Biochemist: The target is a bacterial polymerase nucleotidyl transferase domain-containing protein: MADDAVIKRLKAMNHQLNKDFGVSKIGIFGSYARGNYDKDSDLDVLIEFDRPVNLFEFSRLKTFLTNQLGIQVDLVTPGALKPLIKDKILKSVSYI

The starting antibody Fv, numbered sequentially along each chain (H: heavy, L: light, target residues unprefixed), is: VH: QVQLQESGPGLVKPSQTLSLTCTVSAYSDTGFTFWNWIRQHPGKGLEWIGYITYSGSTTYNPSLKSRVTISRDTSKNQFSLKLSSVTAADTAVYYCARSDVLGILESWGQGTTLTVSS VL: DIQMTQSPSSLSASVGDRVTITCRASQNINNLLAWYQQKPGKVPKPLIYSDGSLQSGVPSRFSGSGSGTDFTLTISSLQPEDVATYFCHQTYTTPTTFGAGTKLELK

This is the structural model for those sequences.
């Protein structure tokens, strides 16, 4: 399972993420979600929006999360996932 | 266990720049880690100055932002504080500290006293 | 900025007394609060987290509770070694901020 401290931090930011960035769903997947990450792994974050978001706003969110979590964040939307890996990722996501 | 040690001058004249260095030992840099500067004024509480992250990103207390710079030298396992244009109000004990993603200040240096005096 | 109002500013109590220290945040901090103990001449160290979990080596007489804006540190039976200044610290948003401290003394 994902690191409990990271999940707790993200939950505390839920309102801000929606208000300032339009985030409607956020989850962690990959090695961090399974609790078996290696020391140089980025944090894989799956994100959905409840309003249109341009590339500047997307980049600003990535930077914000990287700063808040103290680790490089790899930010992904469901629409950017290839069909074969999408189902596997969605089954392993730890939603906030 | 990670260990932190502050170093720098004990006395600085008004209007000069304070420069402090924190040396970190027994640690490997893996992310989820924040390298903080905190100060404690005489007879008063604690004030967070700012931190620098694994990636080199900095965040500063807005009350000090125009005068503060925090930087890292990863080759020496060090991070540094520069505070410009000091006044008597900057007299304090300065601590470096490591925090986690929840902001818990798990490890503190022993502190170094800075006095701003003519 | 989130203001942390800590009370009382000082407190005298006898060995065995139940001691309660409070901290109020100027807005909801989503339980991102920790308590620190600073003994005379020493550096602060973390004592207890808002979820009630204790730092390693902290006696079970210490407990933390609260949510939203109101948080409490309790010492169920005061011991002489608990003489210290206690600080709360919110880490929900930057700048992270501390309470002004509570100096705890023995009667």
């Amino acid at each position: 399972m994902a690191d409990d401290a990271v999940i707790k931090r993200l939950k505390a930011m839920n309102h801000q993420l929606n208000k300032d960035f339009g985030v409607s769903k956020i989850g962690i997947f990959g090695s961090y979600a399974r609790g078996n990450y290696d020391k140089d792994s980025d944090l894989d974050v799956l994100i959905e929006f409840d309003r249109p978001v341009n590339l500047f706003e997307f980049s600003r969110l990535k930077t914000f999360l990287t700063n808040q979590l103290g680790i490089q964040v790899d930010l992904v939307t469901p629409g950017a996932l290839k069909p074969l890996i999408k189902d596997k990722i969605l089954k392993s996501v730890s939603y906030i | 266990q990670v260990q932190l040690q502050e170093s720098g001058p004990g006395l600085v004249k008004p209007s000069q720049t304070l420069s402090l260095t924190c040396t970190v030992s027994a640690y490997s840099d893996t992310g989820f880690t924040f390298w903080n500067w905190i100060r404690q004024h005489p007879g008063k509480g604690l004030e967070w100055i700012g931190y620098i992250t694994y990636s080199g990103s900095t965040t500063y207390n807005p009350s000090l932002k125009s005068r503060v710079t925090i930087s890292r030298d990863t080759s020496k396992n060090q991070f540094s504080l520069k505070l410009s244009s000091v006044t008597a109000a900057d007299t304090a004990v300065y601590y470096c500290a490591r925090s986690d993603v929840l902001g818990i200040l798990e490890s503190w240096g022993q502190g170094t006293t800075l006095t701003v005096s003519s | 900025d989130i203001q942390m109002t800590q009370s009382p500013s000082s407190l005298s109590a006898s060995v065995g007394d139940r001691v309660t220290i409070t901290c109020r945040a100027s807005q909801n901090i989503n339980n991102l609060l920790a308590w620190y103990q600073q003994k005379p001449g020493k550096v602060p160290k973390p004592l207890i987290y808002s979820d009630g979990s204790l730092q390693s080596g902290v006696p079970s007489r210490f407990s933390g509770s609260g949510s939203g804006t109101d948080f409490t540190l309790t010492i169920s039976s005061l011991q002489p070694e608990d003489v210290a200044t206690y600080f709360c610290h919110q880490t929900y948003t930057t700048p992270t901020t501390f309470g002004a401290g509570t100096k705890l003394e023995l009667k």

Structural biologist: Every structure and effect here comes from computational prediction rather than measurement.

Biochemist: Is the variant with H:T30V and H:F32A predicted to bind worse than the starting baseline?

Structural biologist: Yes, far worse, and it cannot be placed reliably on the target. H:T30 only grazes K39, but H:F32 in CDR-H1 nestles against V6, Y32 and I71 and shares a backbone hydrogen bond with G70. Losing that ring is the likelier cause, though the mutations aren't separated.

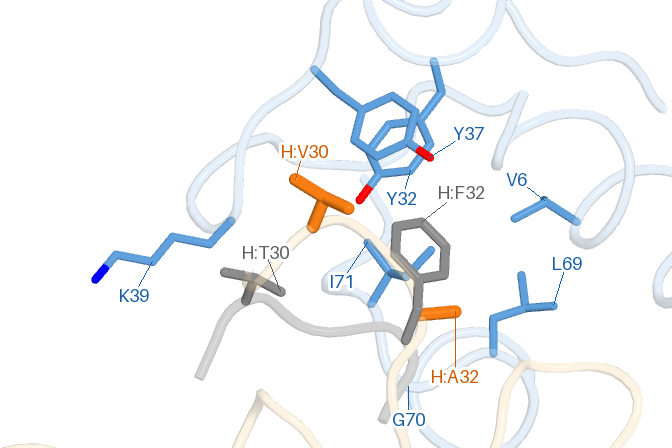
H:F32A and H:T30V near V6, Y32, K39 and I71, with old side chains gray, new ones orange and target residues blue. These views use one predicted model apiece and draw its polar contacts as dashes; some don't hold up in repeat predictions, and the text doesn't count them.

Biochemist: Do H:F34S, H:L102Y and L:Y92W raise predicted binding?

Structural biologist: They don't; they lower it sharply, leaving no trustworthy pose. In the baseline, H:F34 covers L69 and G70, H:L102 in CDR-H3 lies against A5, K8 and R9, and the L:Y92 backbone hydrogen-bonds to R9. Any of these changes could be responsible.

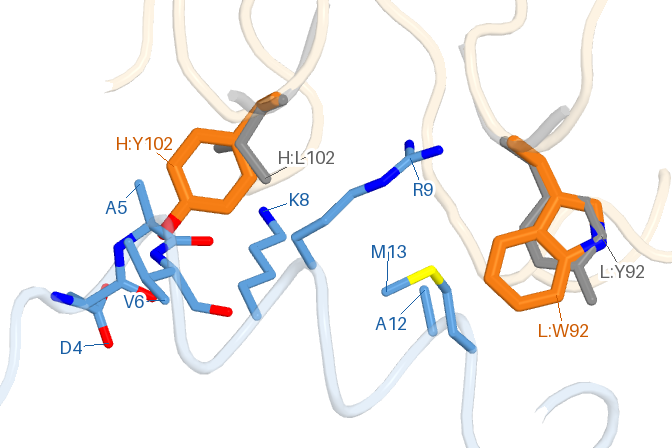
H:L102Y and L:Y92W, overlaid on the earlier pose, near A5, K8, R9 and A12.

Biochemist: How does H:G31S compare with the baseline?

Structural biologist: Its modelled binding is about the same. Glycine brushes G70 and I71, while serine hydrogen-bonds to the K39 backbone. That bond may merely replace one with water. The baseline stays.

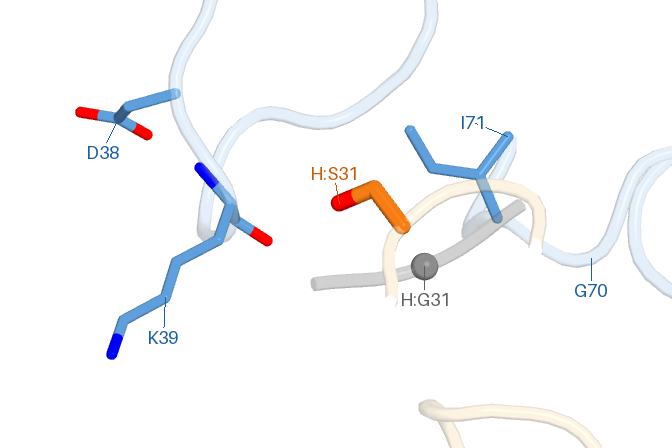
H:G31S near K39, G70 and I71.

Biochemist: Should H:F32L with H:Y54K bind worse?

Structural biologist: Yes, the prediction is worse. Leucine retains Y32 and I71 but loses V6 and the G70 hydrogen bond, and H:V101 also leaves V6. In CDR-H2, H:Y54 skims D40 and G70, whereas lysine meets K39 and bonds to its backbone. That apparently cannot offset a less complete hydrophobic fit.

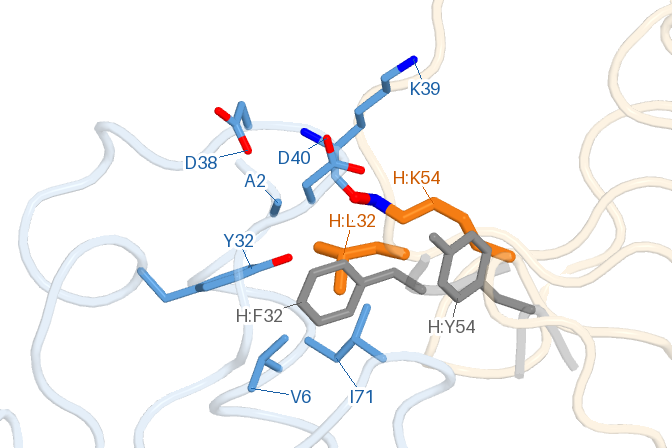
H:F32L and H:Y54K near V6, Y32, K39 and I71.

Biochemist: Is the H:Y51N and H:S57N variant a worse binder?

Structural biologist: No, it is predicted to be better and becomes the baseline. Both original CDR-H2 residues hardly reach N67. H:N51 has no lasting contact and H:T53 eases off G70, but H:N57 hydrogen-bonds to N67. Amides pair well, each offering a donor and an acceptor, though either mutation could supply the gain.

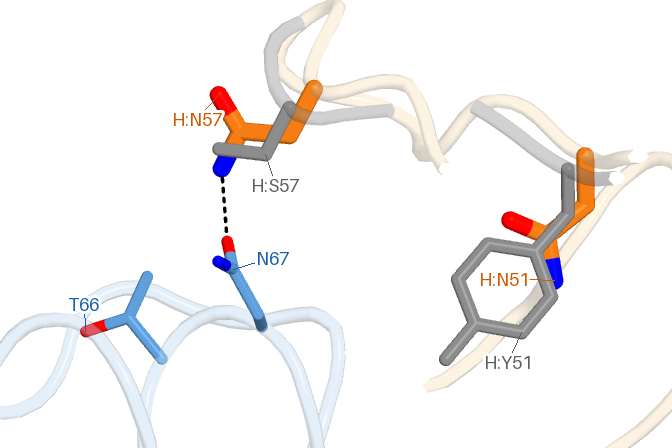
H:S57N and H:Y51N near T66 and N67.

Biochemist: Do H:D29Y and L:T91E improve binding?

Structural biologist: They don't; predicted binding falls. Tyrosine rests against K39, which aspartate only grazed, but removes a negative charge near that lysine. Glutamate in CDR-L3 keeps threonine's backbone bond to R9 without adding a salt bridge. The contacts don't settle the cause.

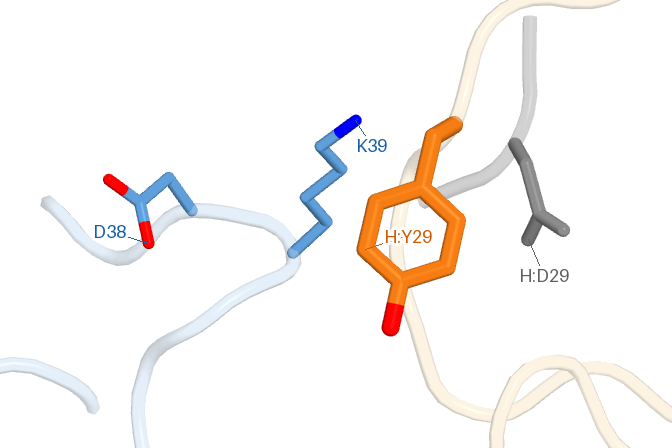
H:D29Y near D38 and K39.

Biochemist: How does H:T53I bind compared with the baseline?

Structural biologist: More tightly in the model, so it is carried forward. Threonine scarcely meets G70, while isoleucine fits against both T66 and G70. H:F34 gains Q68, and H:Y54 gains G70 and I71, although L:D51 loses its salt bridge with K8. Glycine leaves the target backbone exposed, and a larger, branched hydrophobe plausibly covers it better.

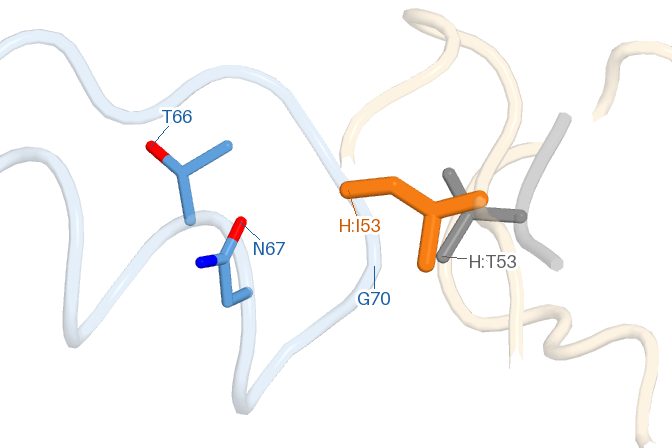
H:T53I near T66, N67 and G70.

Biochemist: Should we expect weaker binding from H:T59N with L:T91Y?

Structural biologist: Yes, much weaker in the prediction. Asparagine moves closer to N67, and tyrosine preserves the backbone bond to R9. But H:Y54 shifts toward K39, abandoning G70, I71 and its hydrogen bond to the Q72 backbone. The new contacts seem to come at the cost of CDR-H2's fit.

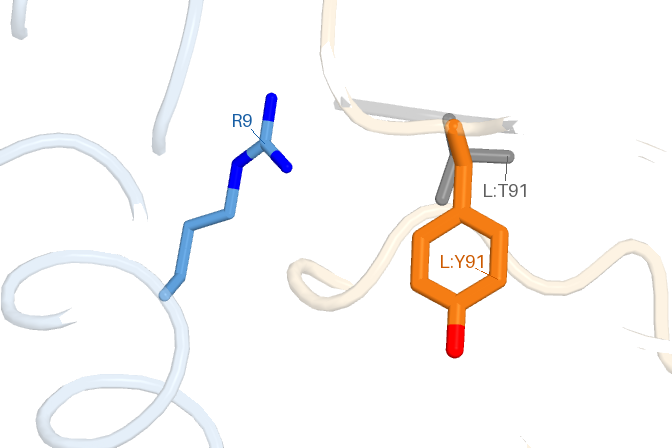
L:T91Y near R9.

Biochemist: Is the combination of H:F32W, H:N57G and L:L32F worse?

Structural biologist: Yes, far worse by prediction. Tryptophan trades V6 for Y37, glycine forfeits the side-chain hydrogen bond to N67, and phenylalanine in CDR-L1 extends from A12 to K8 and R9. H:Y54 again loses G70, I71 and Q72. No single mutation can be blamed, but bigger rings don't rescue this variant.

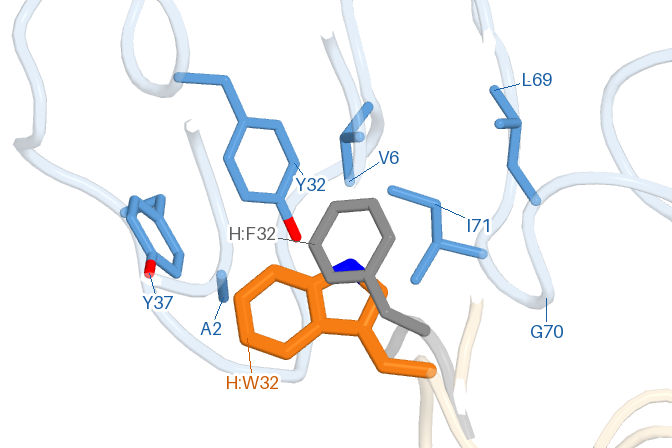
H:F32W near V6, Y32, Y37 and I71.

Biochemist: Do H:I53P, H:V101I and L:S50V strengthen binding?

Structural biologist: They don't; computed binding drops steeply. Proline loses T66, H:I101 loses R9 while retaining A5, V6 and L69, and valine in CDR-L2 cannot make serine's hydrogen bond to K8. H:F32 also loses its bond to G70. Polar contacts appear elsewhere, including the L:D51 salt bridge, but apparently don't compensate.

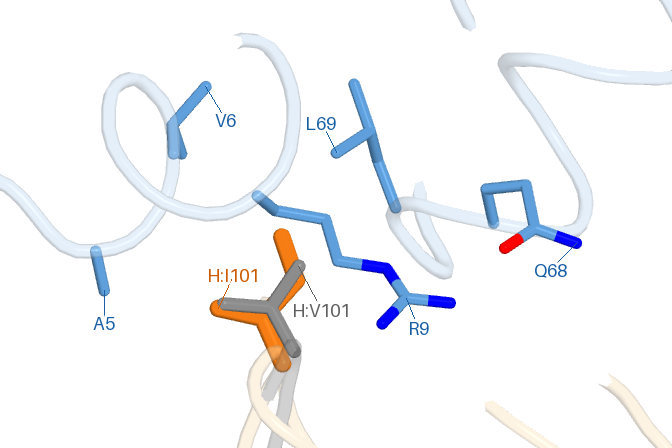
H:V101I near A5, V6, R9 and L69.

Biochemist: How does L:Y92F compare?

Structural biologist: It is predicted to bind like the baseline and isn't kept at this step. Both rings touch A12, and the hydrogen bond to R9 comes from the backbone, so the hydroxyl looks dispensable.

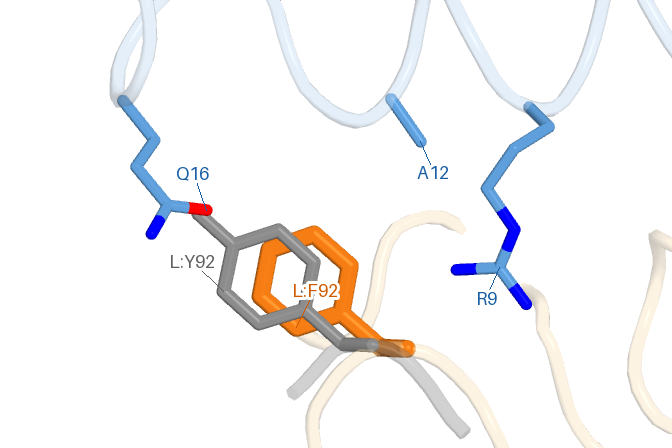
L:Y92F near R9, A12 and Q16.

Biochemist: Should L:Y92M bind worse than the baseline?

Structural biologist: No, it is expected to be about equal, and the baseline stands. Methionine gives up A12 but retains the backbone bond to R9, suggesting that the ring itself contributes little.

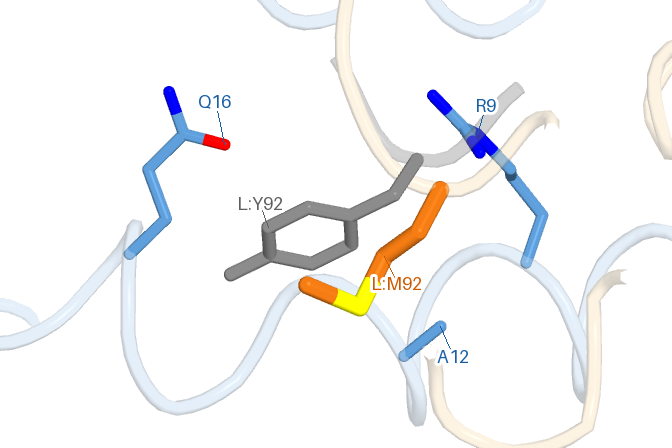
L:Y92M near R9, A12 and Q16.

Biochemist: Is L:L32G with L:S50P worse at binding?

Structural biologist: Yes, the model makes it far worse. The leucine contact with A12 and the serine hydrogen bond to K8 disappear, as does the bond from L:N30 to the A12 backbone. Glycine adds flexibility and proline constrains the backbone, so either might reshape these loops.

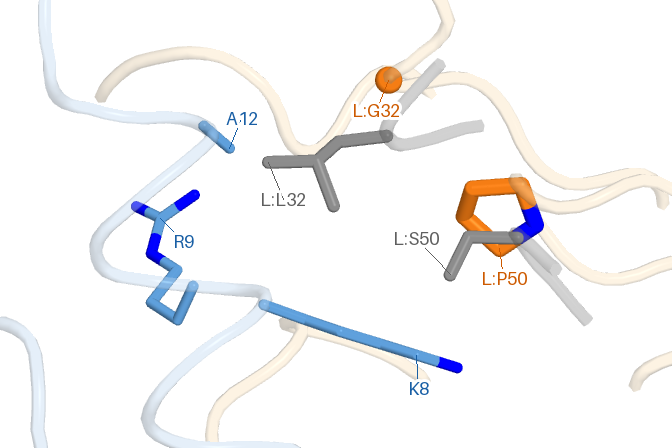
L:L32G and L:S50P near K8, R9 and A12.

Biochemist: Do H:S55T, H:I104L and L:Y92F together raise binding?

Structural biologist: They do in the prediction, and all three enter the baseline. H:T55 just reaches Q72, position H:104 has no persistent target contact before or after, and L:F92 keeps R9 and A12. H:Y54 loses G70 and L:L32 loses A12, so contacts don't explain the gain. Since L:Y92F alone was neutral, the heavy-chain mutations may help indirectly.

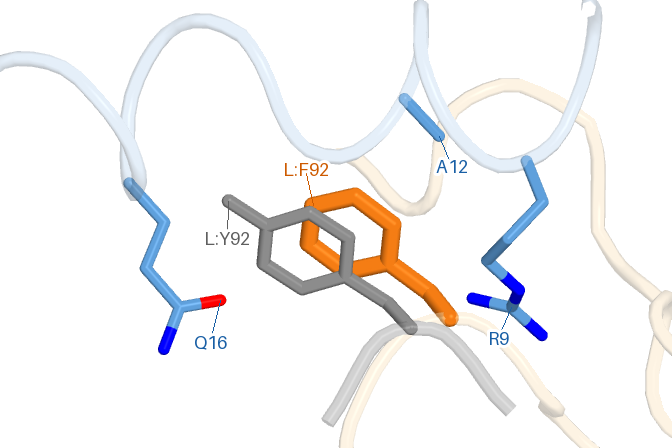
L:Y92F near R9, A12 and Q16.

Biochemist: How does L:S50W bind relative to that baseline?

Structural biologist: About equally in the model, so it isn't adopted. Serine by now has no stable contact, while tryptophan leans on K8. L:N30 swaps its hydrogen bond from A12 to K8. This position seems to have room for bulk without rewarding it.

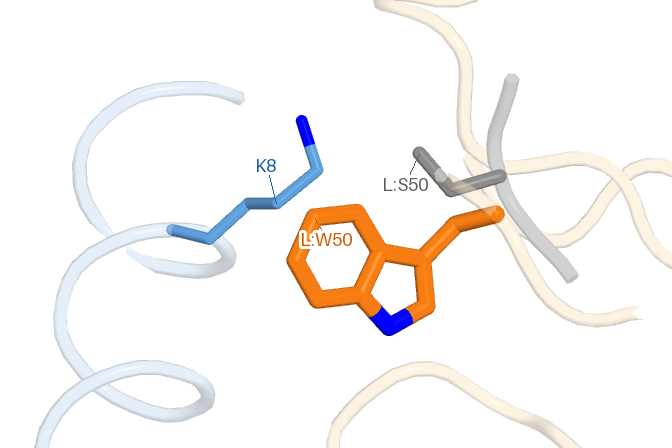
L:S50W near K8.

Biochemist: Should H:L102Y alone bind worse?

Structural biologist: Yes, it is predicted to be far worse. Leucine fits against A5, K8 and R9, with its backbone hydrogen-bonded to R9. Tyrosine keeps only A5 and K8, and neighbouring H:V101 loses V6. The ring probably displaces CDR-H3 from the helix, which may also help explain the second step.

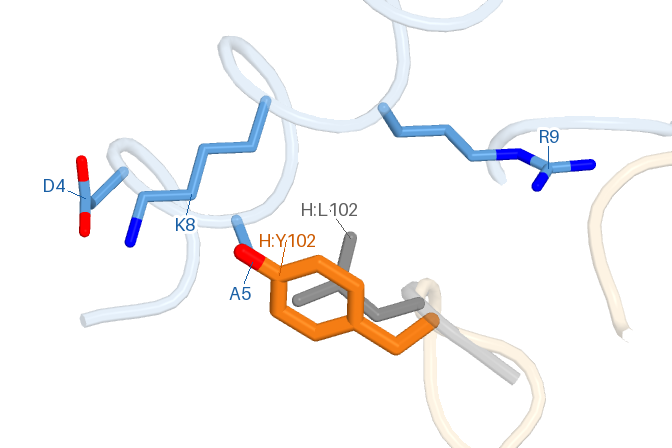
H:L102Y near A5, K8 and R9.

Biochemist: Is L:F92R worse than the baseline?

Structural biologist: No, its predicted binding is equivalent, and phenylalanine stays. Arginine preserves the backbone bond to R9 and replaces the nonpolar A12 contact with a hydrogen bond to the A12 backbone, while L:N30 loses its own. Again, side-chain identity seems secondary here.

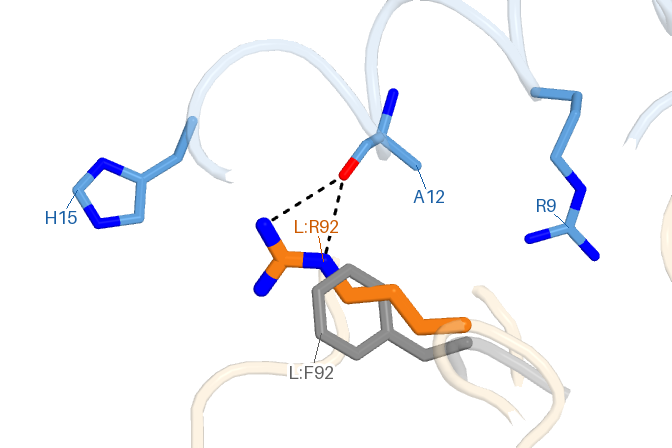
L:F92R near R9, A12 and H15.

Biochemist: Does H:L102F raise binding?

Structural biologist: It doesn't; it greatly lowers predicted binding. Like tyrosine, phenylalanine retains A5 and K8 but loses R9. H:V101 loses V6 and its own backbone bond to R9. With no hydroxyl to blame, the likely problem is a rigid ring where leucine's compact, branched shape fits.

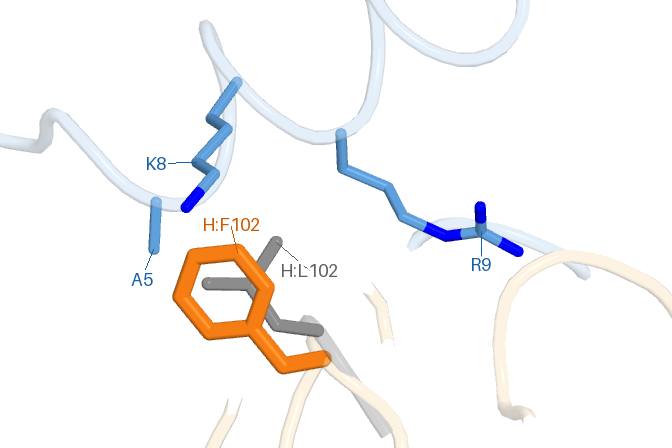
H:L102F near A5, K8 and R9.

Biochemist: Which design is best overall?

Structural biologist: The one carrying H:Y51N, H:T53I, H:S55T, H:S57N, H:I104L and L:Y92F. It has a confidently modelled interface and is predicted to bind far better than the start: VH: QVQLQESGPGLVKPSQTLSLTCTVSAYSDTGFTFWNWIRQHPGKGLEWIGNIIYTGNTTYNPSLKSRVTISRDTSKNQFSLKLSSVTAADTAVYYCARSDVLGLLESWGQGTTLTVSS VL: DIQMTQSPSSLSASVGDRVTITCRASQNINNLLAWYQQKPGKVPKPLIYSDGSLQSGVPSRFSGSGSGTDFTLTISSLQPEDVATYFCHQTFTTPTTFGAGTKLELK

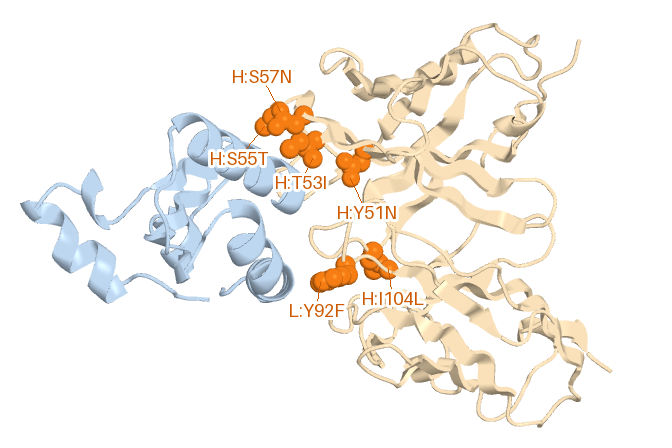
The whole final complex, with the target pale blue, the binder pale orange and changed side chains as orange spheres.

Biochemist: What does this target want from a binder?

Structural biologist: The predictions favor close hydrophobic coverage of the helix spanning A5 to A12 and the stretch from T66 to Q72. On the helix, that means compact aliphatic residues at H:V101 and especially H:L102. Their backbones hydrogen-bond to R9, as do those of L:T91 and L:F92, while L:N30 bonds to A12.

On the other stretch, they favor isoleucine at H:53 over T66 and G70, and an amide at H:57 facing N67. The best design also retains rings at H:F32 against V6, Y32, Y37 and I71, H:F34 along Q68 to G70, and H:Y54 by I71 and Q72, although these were only ever changed in combinations.

L:92 tolerates varied side chains, and extra contacts from H:31 or L:50 bring no predicted gain. The clearest thing to avoid is an aromatic ring at H:102. With less certainty, the predictions also disfavor replacing H:F32, shrinking H:F34, putting glycine or proline at contacting loop positions, and gaining new contacts at the expense of those around R9 and G70.